# Side-chain swaps in a minibinder against a DUF3168 domain-containing protein

Sequence of the target, a DUF3168 domain-containing protein: MVHARTNIRRAFIDLLIGATDAGARIYDSRIYTLEKRSLPEIIVFSDHEEIITDTISWPRSQERSLRVSVECYVKSGNEVSSAVDNISAQVESLILASSNLGGICKDCRLEATDISLNNDGEQPVALASLVFAVLYRTLENSPEIIV

Sequence of the starting minibinder: QVELTADELALVRFLFNNFDEFRRNNGPEFGLDPDLPPPSITEERLDRAIALARRNLSEAGENASRLQRRRIIRDAVGAIMQAAAEEDRRARSQ

Structure prediction before any mutation:
């Protein structure tokens, strides 16, 4: 039994695997802990969900807006800004190819992109953090079922 | 019979050749126990993955979304890789 949030987060993984410059380096909520780092890579996680509960009858209907963050890390000797924009475009195109993640939610939209550049090391690294809002519904007694 | 599109076949091949990395990155529900050694990569096992993916996509029908089709492909490759890892484990026990 898998919470609907997990199903949605994993849909991002399933839509992106093998389809971006990151290849297989897509991580579900994982913190990269190995001493060497292979870039580009993508991390998908969720850290916030807003819930509005309908009050008509039990079990009550819950409308949920889930924040799903897609962090894209790239390293490039030249044109790191272009490299990070390129992988961002891949992610946006693949996730927003439909308005509803291929029918599993009510709506999915990009809310924000934050770009960070780090030139402190011997190799420039850029991060694009793409924040998606995913709208879906559950009944309060069955959080694993999207209605 | 549903045929795999070129992109779907490419995904089968990609997942088959990168399955160990994919499962380590995303957890055991995508197939193998991460503590098992990766199975040997063979053309016969790839052919089985392609055949299973084709069969499962035919069962899902023509209206399956891109997400549904990619999930079906992932599950088919995972099943073949799980079976292959068990075959290899048994061979090592002999």
């Amino acid at each position: 039994m898998v919470h609907a949030r997990t199903n949605i987060r994993r849909a991002f993984i399933d839509l992106l695997i093998g389809a971006t410059d990151a290849g297989a380096r897509i991580y579900d909520s994982r913190i990269y802990t190995l001493e060497k780092r292979s870039l580009p890579e993508i991390i998908v996680f969720s850290d916030h969900e807003e819930i509005i509960t309908d009050t008509i009858s039990w079990p009550r209907s819950q409308e949920r807006s889930l924040r799903v963050s897609v962090e894209c890390y790239v390293k490039s000797g030249n044109e790191v800004s272009s490299a990070v924009d390129n992988i961002s475009a891949q992610v946006e195109s693949l996730i927003l190819a439909s308005s509803n993640l291929g029918g599993i939610c009510k709506d999915c939209r990009l809310e924000a992109t934050d770009i960070s550049l780090n030139n402190d090391g011997e190799q420039p690294v850029a991060l694009a953090s793409l924040v998606f809002a995913v709208l879906y519904r559950t009944l309060e007694n069955s959080p694993e079922i999207i209605v | 019979q549903v045929e795999l599109t070129a992109d779907e076949l490419a995904l089968v091949r990609f997942l088959f050749n990168n399955f160990d990395e994919f499962r380590r990155n995303n957890g055991p529900e995508f197939g193998l126990d991460p503590d098992l050694p990766p199975p040997s990569i063979t053309e016969e096992r790839l052919d089985r993955a392609i055949a299973l993916a084709r069969r499962n996509l035919s069962e899902a029908g023509e209206n399956a979304s891109r997400l549904q089709r990619r999930r079906i492909i992932r599950d088919a490759v995972g099943a073949i890789m799980q079976a292959a890892a068990e075959e290899d484990r048994r061979a090592r026990s002999q």

All structures and changes in binding described here were predicted by computer, and none was measured in an experiment.

## Design 1: E29K

The starting sequence served as the baseline. In the binder's first helix, E29 lay against target R10 and formed a salt bridge with it. Reversing its charge with E29K decreased predicted affinity.

The lysine paired with target D28 instead, and a backbone hydrogen bond linked it to R10. The new salt bridge apparently did not make up for placing a positive charge beside an arginine, and the swap was dropped.

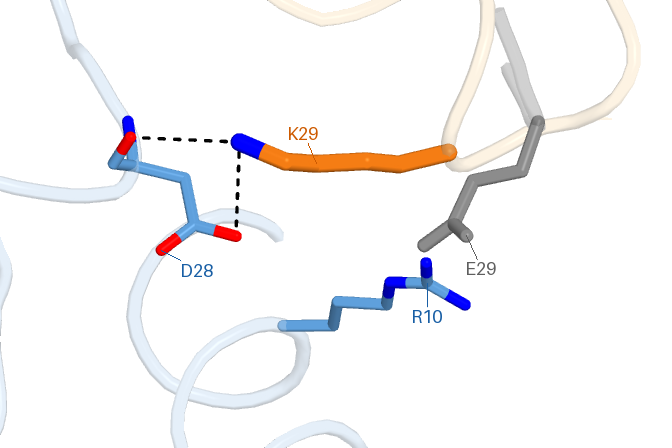
E29K with target R10 and D28; close-ups show the old side chain in gray, the new one in orange and target residues in blue. Here and below, any dashes link polar atoms that lie close in one sampled model; the text goes by what most predictions agree on, which may be fewer bonds.

## Design 2: N25H and E29R

Binder N25, in the first helix, hydrogen-bonded to the backbone of target A24, rested on Y27 and shared a backbone hydrogen bond with D28. It became histidine, while E29, the partner of target R10, became arginine. This design was less likely to bind than the baseline, by the model.

H25 kept only the contact with Y27. R29 behaved much as lysine had, forming a salt bridge with D28, and it also bonded to that residue's backbone. Either the lost bonds at position 25 or the positive charge at 29 could have been responsible.

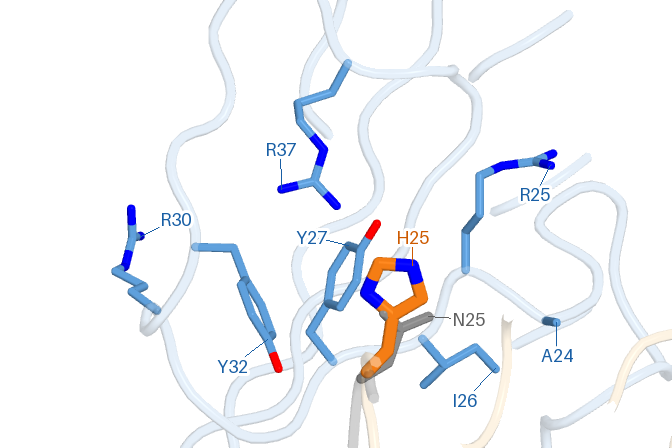
N25H among target A24, R25, I26, Y27 and Y32.

## Design 3: N25E

Here binder N25, with its bonds to target A24 and D28, was swapped alone for glutamate. The change was expected to reduce affinity.

E25 still touched Y27 and reached target Y32 with a hydrogen bond, but both original bonds were gone. Asparagine's short amide can donate a hydrogen bond to a backbone carbonyl, which a charged carboxylate cannot. Its length and bonding pattern probably suited this edge of the target better than either replacement.

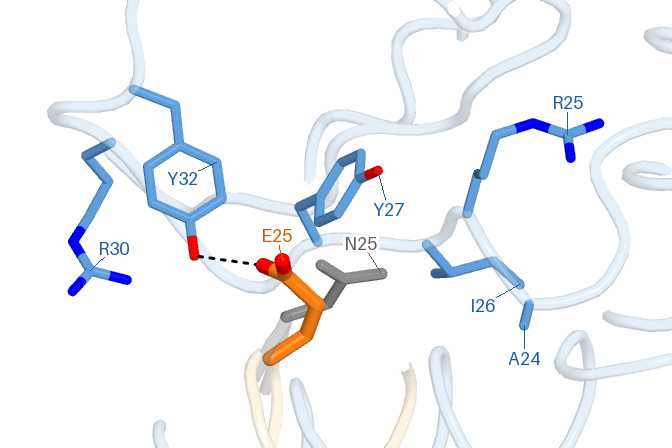
N25E with target A24, R25, I26, Y27 and Y32.

## Design 4: E21L

One helical turn earlier, binder E21 made a single contact, leaning on target A24. Replacing it with leucine was predicted to be severely damaging.

The model could no longer place the binder with confidence, so there were no reliable new contacts to examine. Leucine would ordinarily suit an alanine neighbor, and the one contact of E21 did not explain so large a loss.

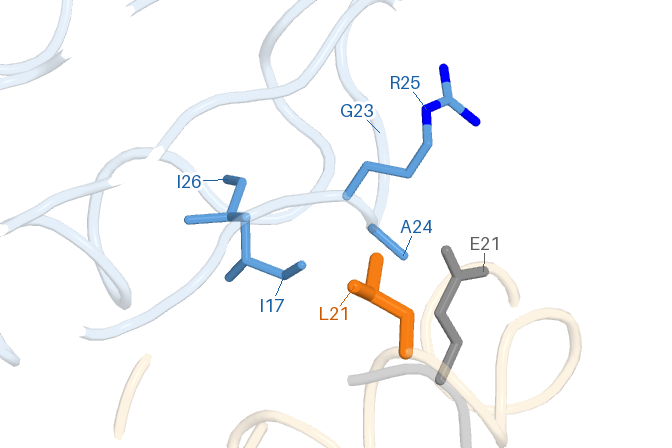
E21L laid onto the baseline's pose, near target I17, G23, A24, R25 and I26.

## Design 5: N18V and E21W

Two first-helix residues faced target A24: N18 grazed it and E21 rested on it. They became valine and tryptophan, respectively, and predicted affinity fell sharply.

Again no dependable binding arrangement emerged. Two polar side chains had turned hydrophobic at once, so neither could be blamed alone, although the result resembled that of E21L.

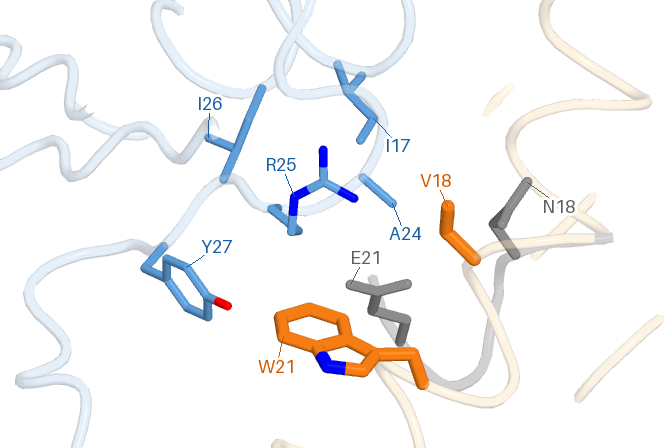
N18V and E21W superimposed on the baseline's pose, with target I17, A24, R25, I26 and Y27.

## Design 6: I41L

Binder I41 sat in a loop and had no consistent contact with the target. Its swap to leucine was predicted to be tolerated, with essentially no change in affinity.

L41 also stayed clear of the target. Exchanging similar hydrophobic residues away from the interface presumably gave the target little to respond to. The baseline kept its isoleucine.

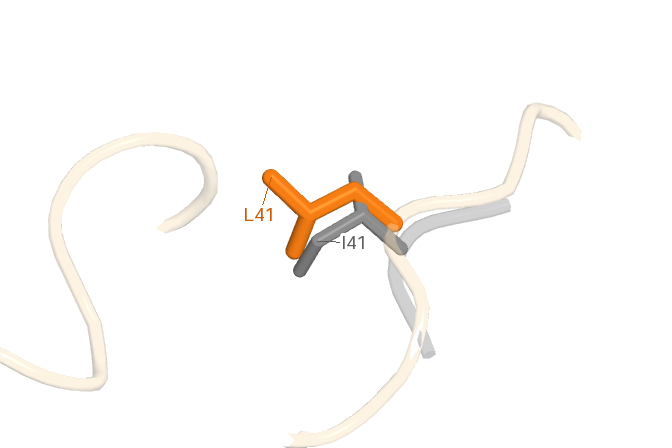
I41L, with no target residue near enough to be drawn.

## Design 7: F14L and R71Y

Binder F14, in the first helix, covered target I17, G18, G23 and A24. R71, in the third helix, hydrogen-bonded to the side chain and backbone of target N7, lay against A11 and D14, and formed a salt bridge with D14. Swapping them for leucine and tyrosine was expected to reduce affinity.

L14 reached only A24, and Y71 merely brushed D14. Binder L15 picked up target I17 and E29 touched target D28, but N25 lost its bond to A24 and binder S65 let go of target G102. Both swaps offered plausible causes: leucine covers less surface than an aromatic ring, and tyrosine lacks the charge to pair with aspartate.

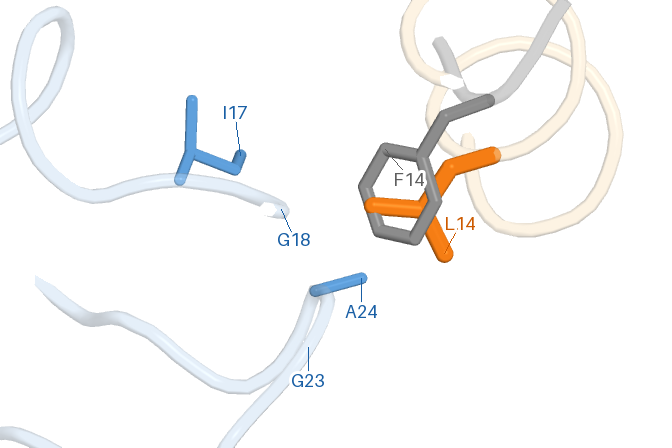
F14L beside target I17, G18, G23 and A24.

## Design 8: E21T

Binder E21, the neighbor of target A24, was next swapped for the small polar residue threonine. By the model, this design was far less likely to bind.

Its position on the target was uncertain. Since threonine fared like leucine, added hydrophobicity alone could not account for the losses. The glutamate may have mattered through longer-range attraction, perhaps to target R25, or by stabilizing its own helix, but the contacts established neither.

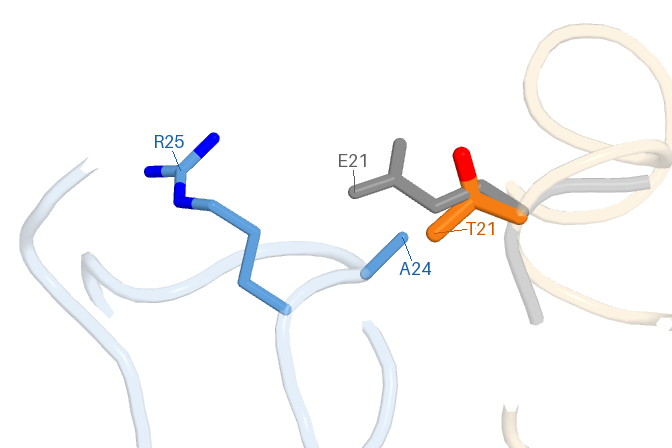
E21T placed on the baseline's pose, next to target A24 and R25.

## Design 9: N26W

In the first helix, binder N26 hydrogen-bonded to the backbone of target strand residues I26 and D28. With tryptophan in its place, predicted affinity decreased.

W26 kept a bond to the I26 backbone, lost the one to D28, and spread across I13, I26, Y27 and D28. Touching more of the target thus brought no predicted benefit. The large, rigid ring may have been too bulky for the helix to sit comfortably.

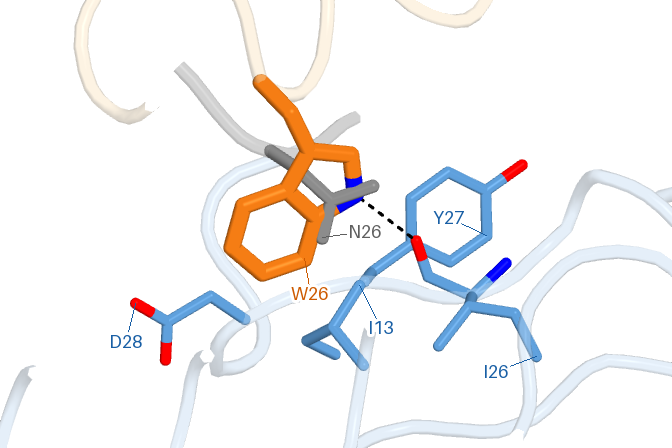
N26W with target I13, I26, Y27 and D28.

## Design 10: E21W and R74Y

This design combined tryptophan at binder position 21, where glutamate had touched target A24, with tyrosine at 74, where a third-helix arginine had formed a salt bridge with target D14. The pair was expected to reduce affinity greatly.

The model found no convincing placement for the binder. Tyrosine could not supply the salt bridge, but other swaps at 21 had caused losses this large by themselves, so the cost of R74Y remained unknown.

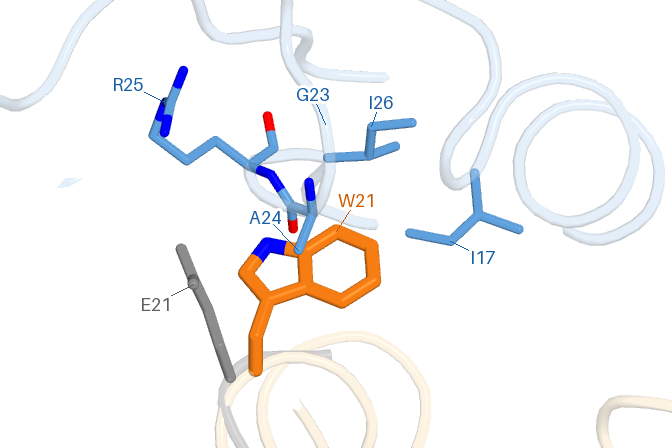
E21W overlaid on the baseline's pose, with target I17, G23, A24, R25 and I26.

## Design 11: E21R and F30W

Binder F30, in the first helix, lay against target R10. It was enlarged to tryptophan, and E21, beside target A24, was changed to arginine. A steep drop in predicted affinity followed.

No trustworthy complex was obtained. Arginine retained a long polar side chain at 21 but reversed its charge, so the result was consistent with a need for glutamate. It revealed little about tryptophan at 30.

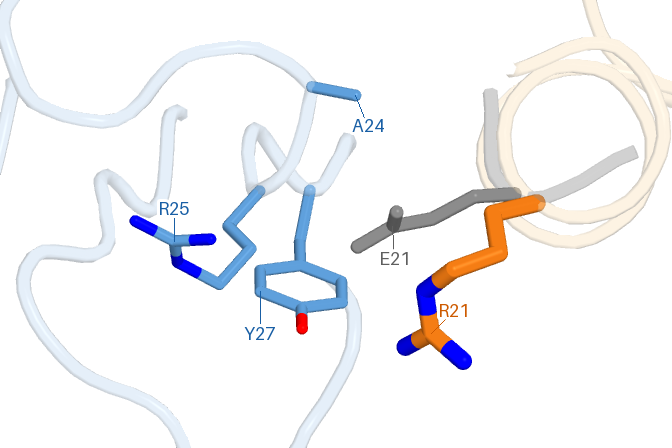
E21R laid onto the baseline's pose, near target A24, R25 and Y27.

## Design 12: L67H

Binder L67, in the third helix, nestled against a hydrophobic patch formed by target A11, L15 and I104. The swap to histidine was predicted to be highly damaging.

H67 touched the same residues and D14 as well, but its neighbors suffered. Binder S65 lost its hydrogen bond to the backbone of target G102, and R71 lost its bonds to target N7. A flat, polar ring probably fitted the patch poorly and shifted this part of the binder.

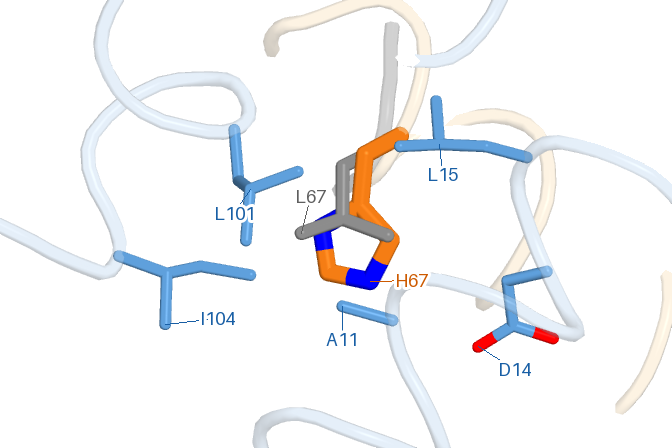
L67H among target A11, D14, L15, L101 and I104.

## Design 13: N26V and F30Y

Binder N26, bonded to the backbone of target I26 and D28, became valine. One turn along, F30, which rested on target R10, became tyrosine. Together the swaps were expected to enhance affinity.

V26 gave up the hydrogen bonds and settled against target I13, while Y30 kept the contact with R10. A compact hydrophobic group may have suited I13 without the bulk of tryptophan, though this design could not divide the credit between the swaps. Both were carried forward into a new baseline.

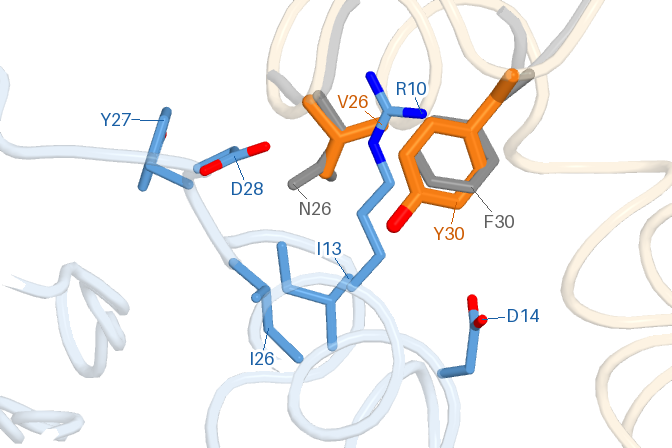
N26V and F30Y with target R10, I13, D14, I26, Y27 and D28.

## Design 14: E21L and R71N

On the new baseline, binder E21 still touched target A24, and R71 still engaged target N7, A11 and D14. Swapping them for leucine and asparagine made binding much less likely, by the model.

The binder had no well-defined position on the target. Asparagine is short and neutral, and so a poor substitute for the arginine that paired with D14. However, E21L alone had behaved this way earlier, which left the effect of R71N unresolved.

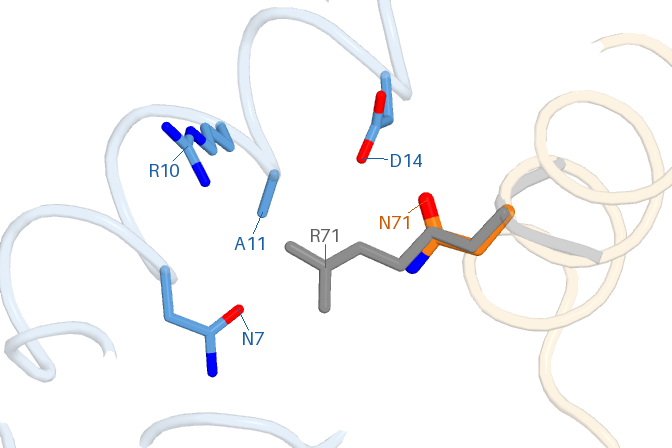
R71N superimposed on the baseline's pose, with target N7, R10, A11 and D14.

## Design 15: F14H and N18T

Binder F14 spanned target I17, G18, G23 and A24, and in this baseline N18 also rested on A24. They became histidine and threonine, and predicted affinity decreased substantially.

H14 kept G18 and G23 and bonded to the A24 backbone but lost I17, while T18 hardly reached A24. Binder L15 and E21 gained contacts with target I17 and R25, respectively, whereas Y30 left target R10 and S65 left target G102. Glycines expose a flat surface that a large nonpolar ring can cover well, which may explain why both designs lacking F14 lost ground. Neither changed it alone.

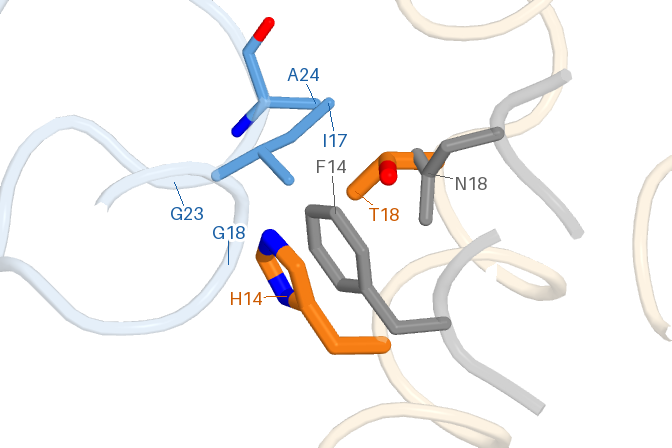
F14H and N18T beside target I17, G18, G23 and A24.

## Design 16: E29K and R66E

Binder E29, salt-bridged to target R10, became lysine. R66, in the third helix, only skimmed target L15, A19 and L94, and became glutamate. The double charge reversal was predicted to be very damaging.

K29 again paired with D28, but it also came close to the positive charge of target R9. E66 just brushed L15, and binder F14 and N18 lost their contacts with target I17 and A24, respectively. Repulsion at 29 probably contributed. The loss exceeded that of E29K alone, but the baseline had also changed, so the difference could not be assigned to R66E.

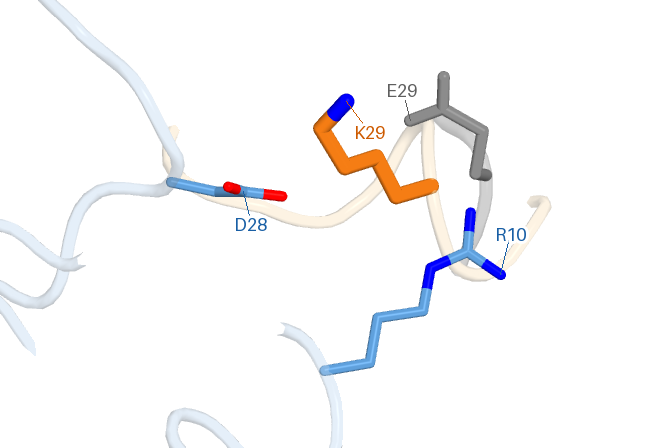
E29K with target R10 and D28.

## Design 17: V26N

Binder V26, which lay against target I13, was returned to asparagine while Y30 stayed in place. Predicted affinity went down.

N26 recovered a hydrogen bond to the backbone of target I26 but did not keep the I13 contact. Binder E29 gained a backbone bond to target R10, and N18 slipped off target A24. This swap isolated position 26 and showed that the model preferred valine alongside Y30, probably for its compact hydrophobic contact. The valine was retained.

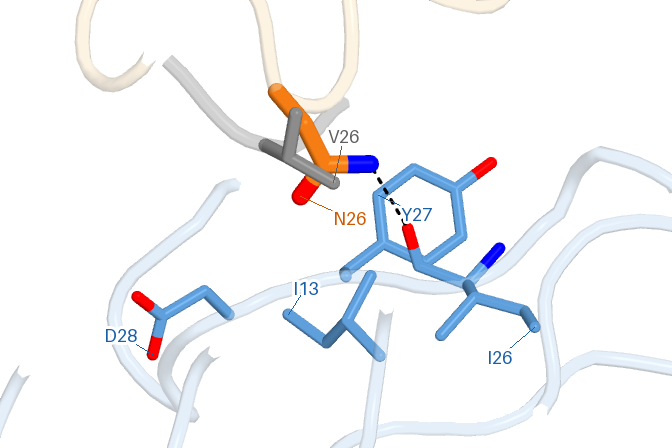
V26N with target I13, I26, Y27 and D28.

## Design 18: E29L

Binder E29, which lay along target R10 and formed a salt bridge with it, was swapped for uncharged leucine. This was predicted to be advantageous.

L29 fitted against both R10 and D28, with a backbone hydrogen bond to R10. Binder V26 gained a contact with target Y27 and Y30 with target I13, although N18 lost A24. The salt bridge was evidently dispensable. Leucine could lie along the hydrocarbon portion of R10 without the repulsion that lysine or arginine might bring, and it may have let the helix sit more snugly. The swap was kept.

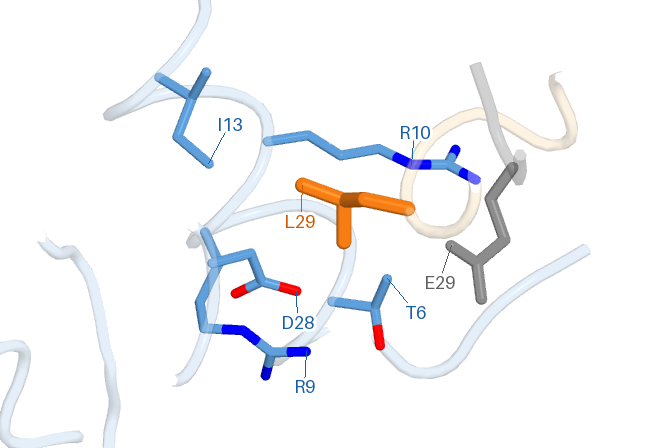
E29L among target T6, R9, R10, I13 and D28.

## The final design

Design 18 was the best overall. It carried N26V, E29L and F30Y, and the model judged it far more likely to bind than the starting sequence. In its confidently predicted interface, binder V26 rested on target Y27. Y30 lay against target R10, I13 and D14, and hydrogen-bonded to D14 and the R10 backbone.

Final sequence: QVELTADELALVRFLFNNFDEFRRNVGPLYGLDPDLPPPSITEERLDRAIALARRNLSEAGENASRLQRRRIIRDAVGAIMQAAAEEDRRARSQ

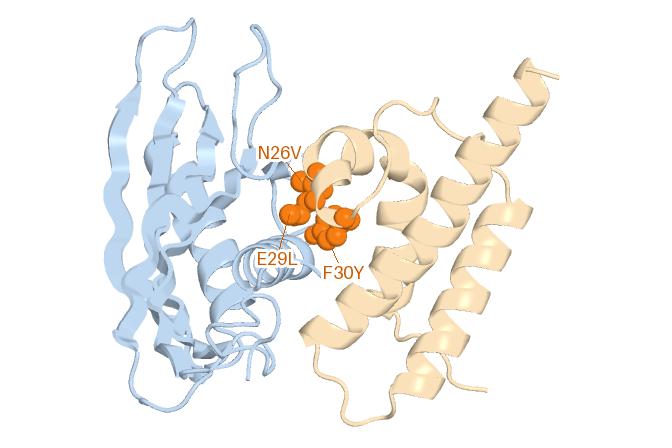
The whole final complex, with the target in pale blue, the binder in pale orange and the side chains that differ from the start as orange spheres.

## What this target wants from a binder

Along the binder's first helix, the predictions favored compact hydrophobic residues facing target R10, I13, Y27 and D28: valine at 26 and leucine at 29. Tyrosine at 30 accompanied them, though it was never tested alone. The model also preferred asparagine at 25, bonded to the backbone of target A24, and glutamate at 21, for reasons the contacts left unclear. Phenylalanines at 14 and 22 covered the target loop around I17, with indirect support for F14 and no test of F22.

On the third helix, the predictions favored leucine at 67 against target A11, L15 and I104. R71 and R74 supplied positive charges for target D14, although they were only swapped in combination with other residues. R70 and the loop residue S65 added hydrogen bonds to the target's backbone and were never varied.

The changes to avoid, by the model, were replacing E21 or N25, or introducing a positive charge at 29, a bulky ring at 26 or a polar ring at 67. Across these designs, a side chain whose size and polarity matched its patch of the target appeared to matter more to predicted affinity than an extra contact or salt bridge.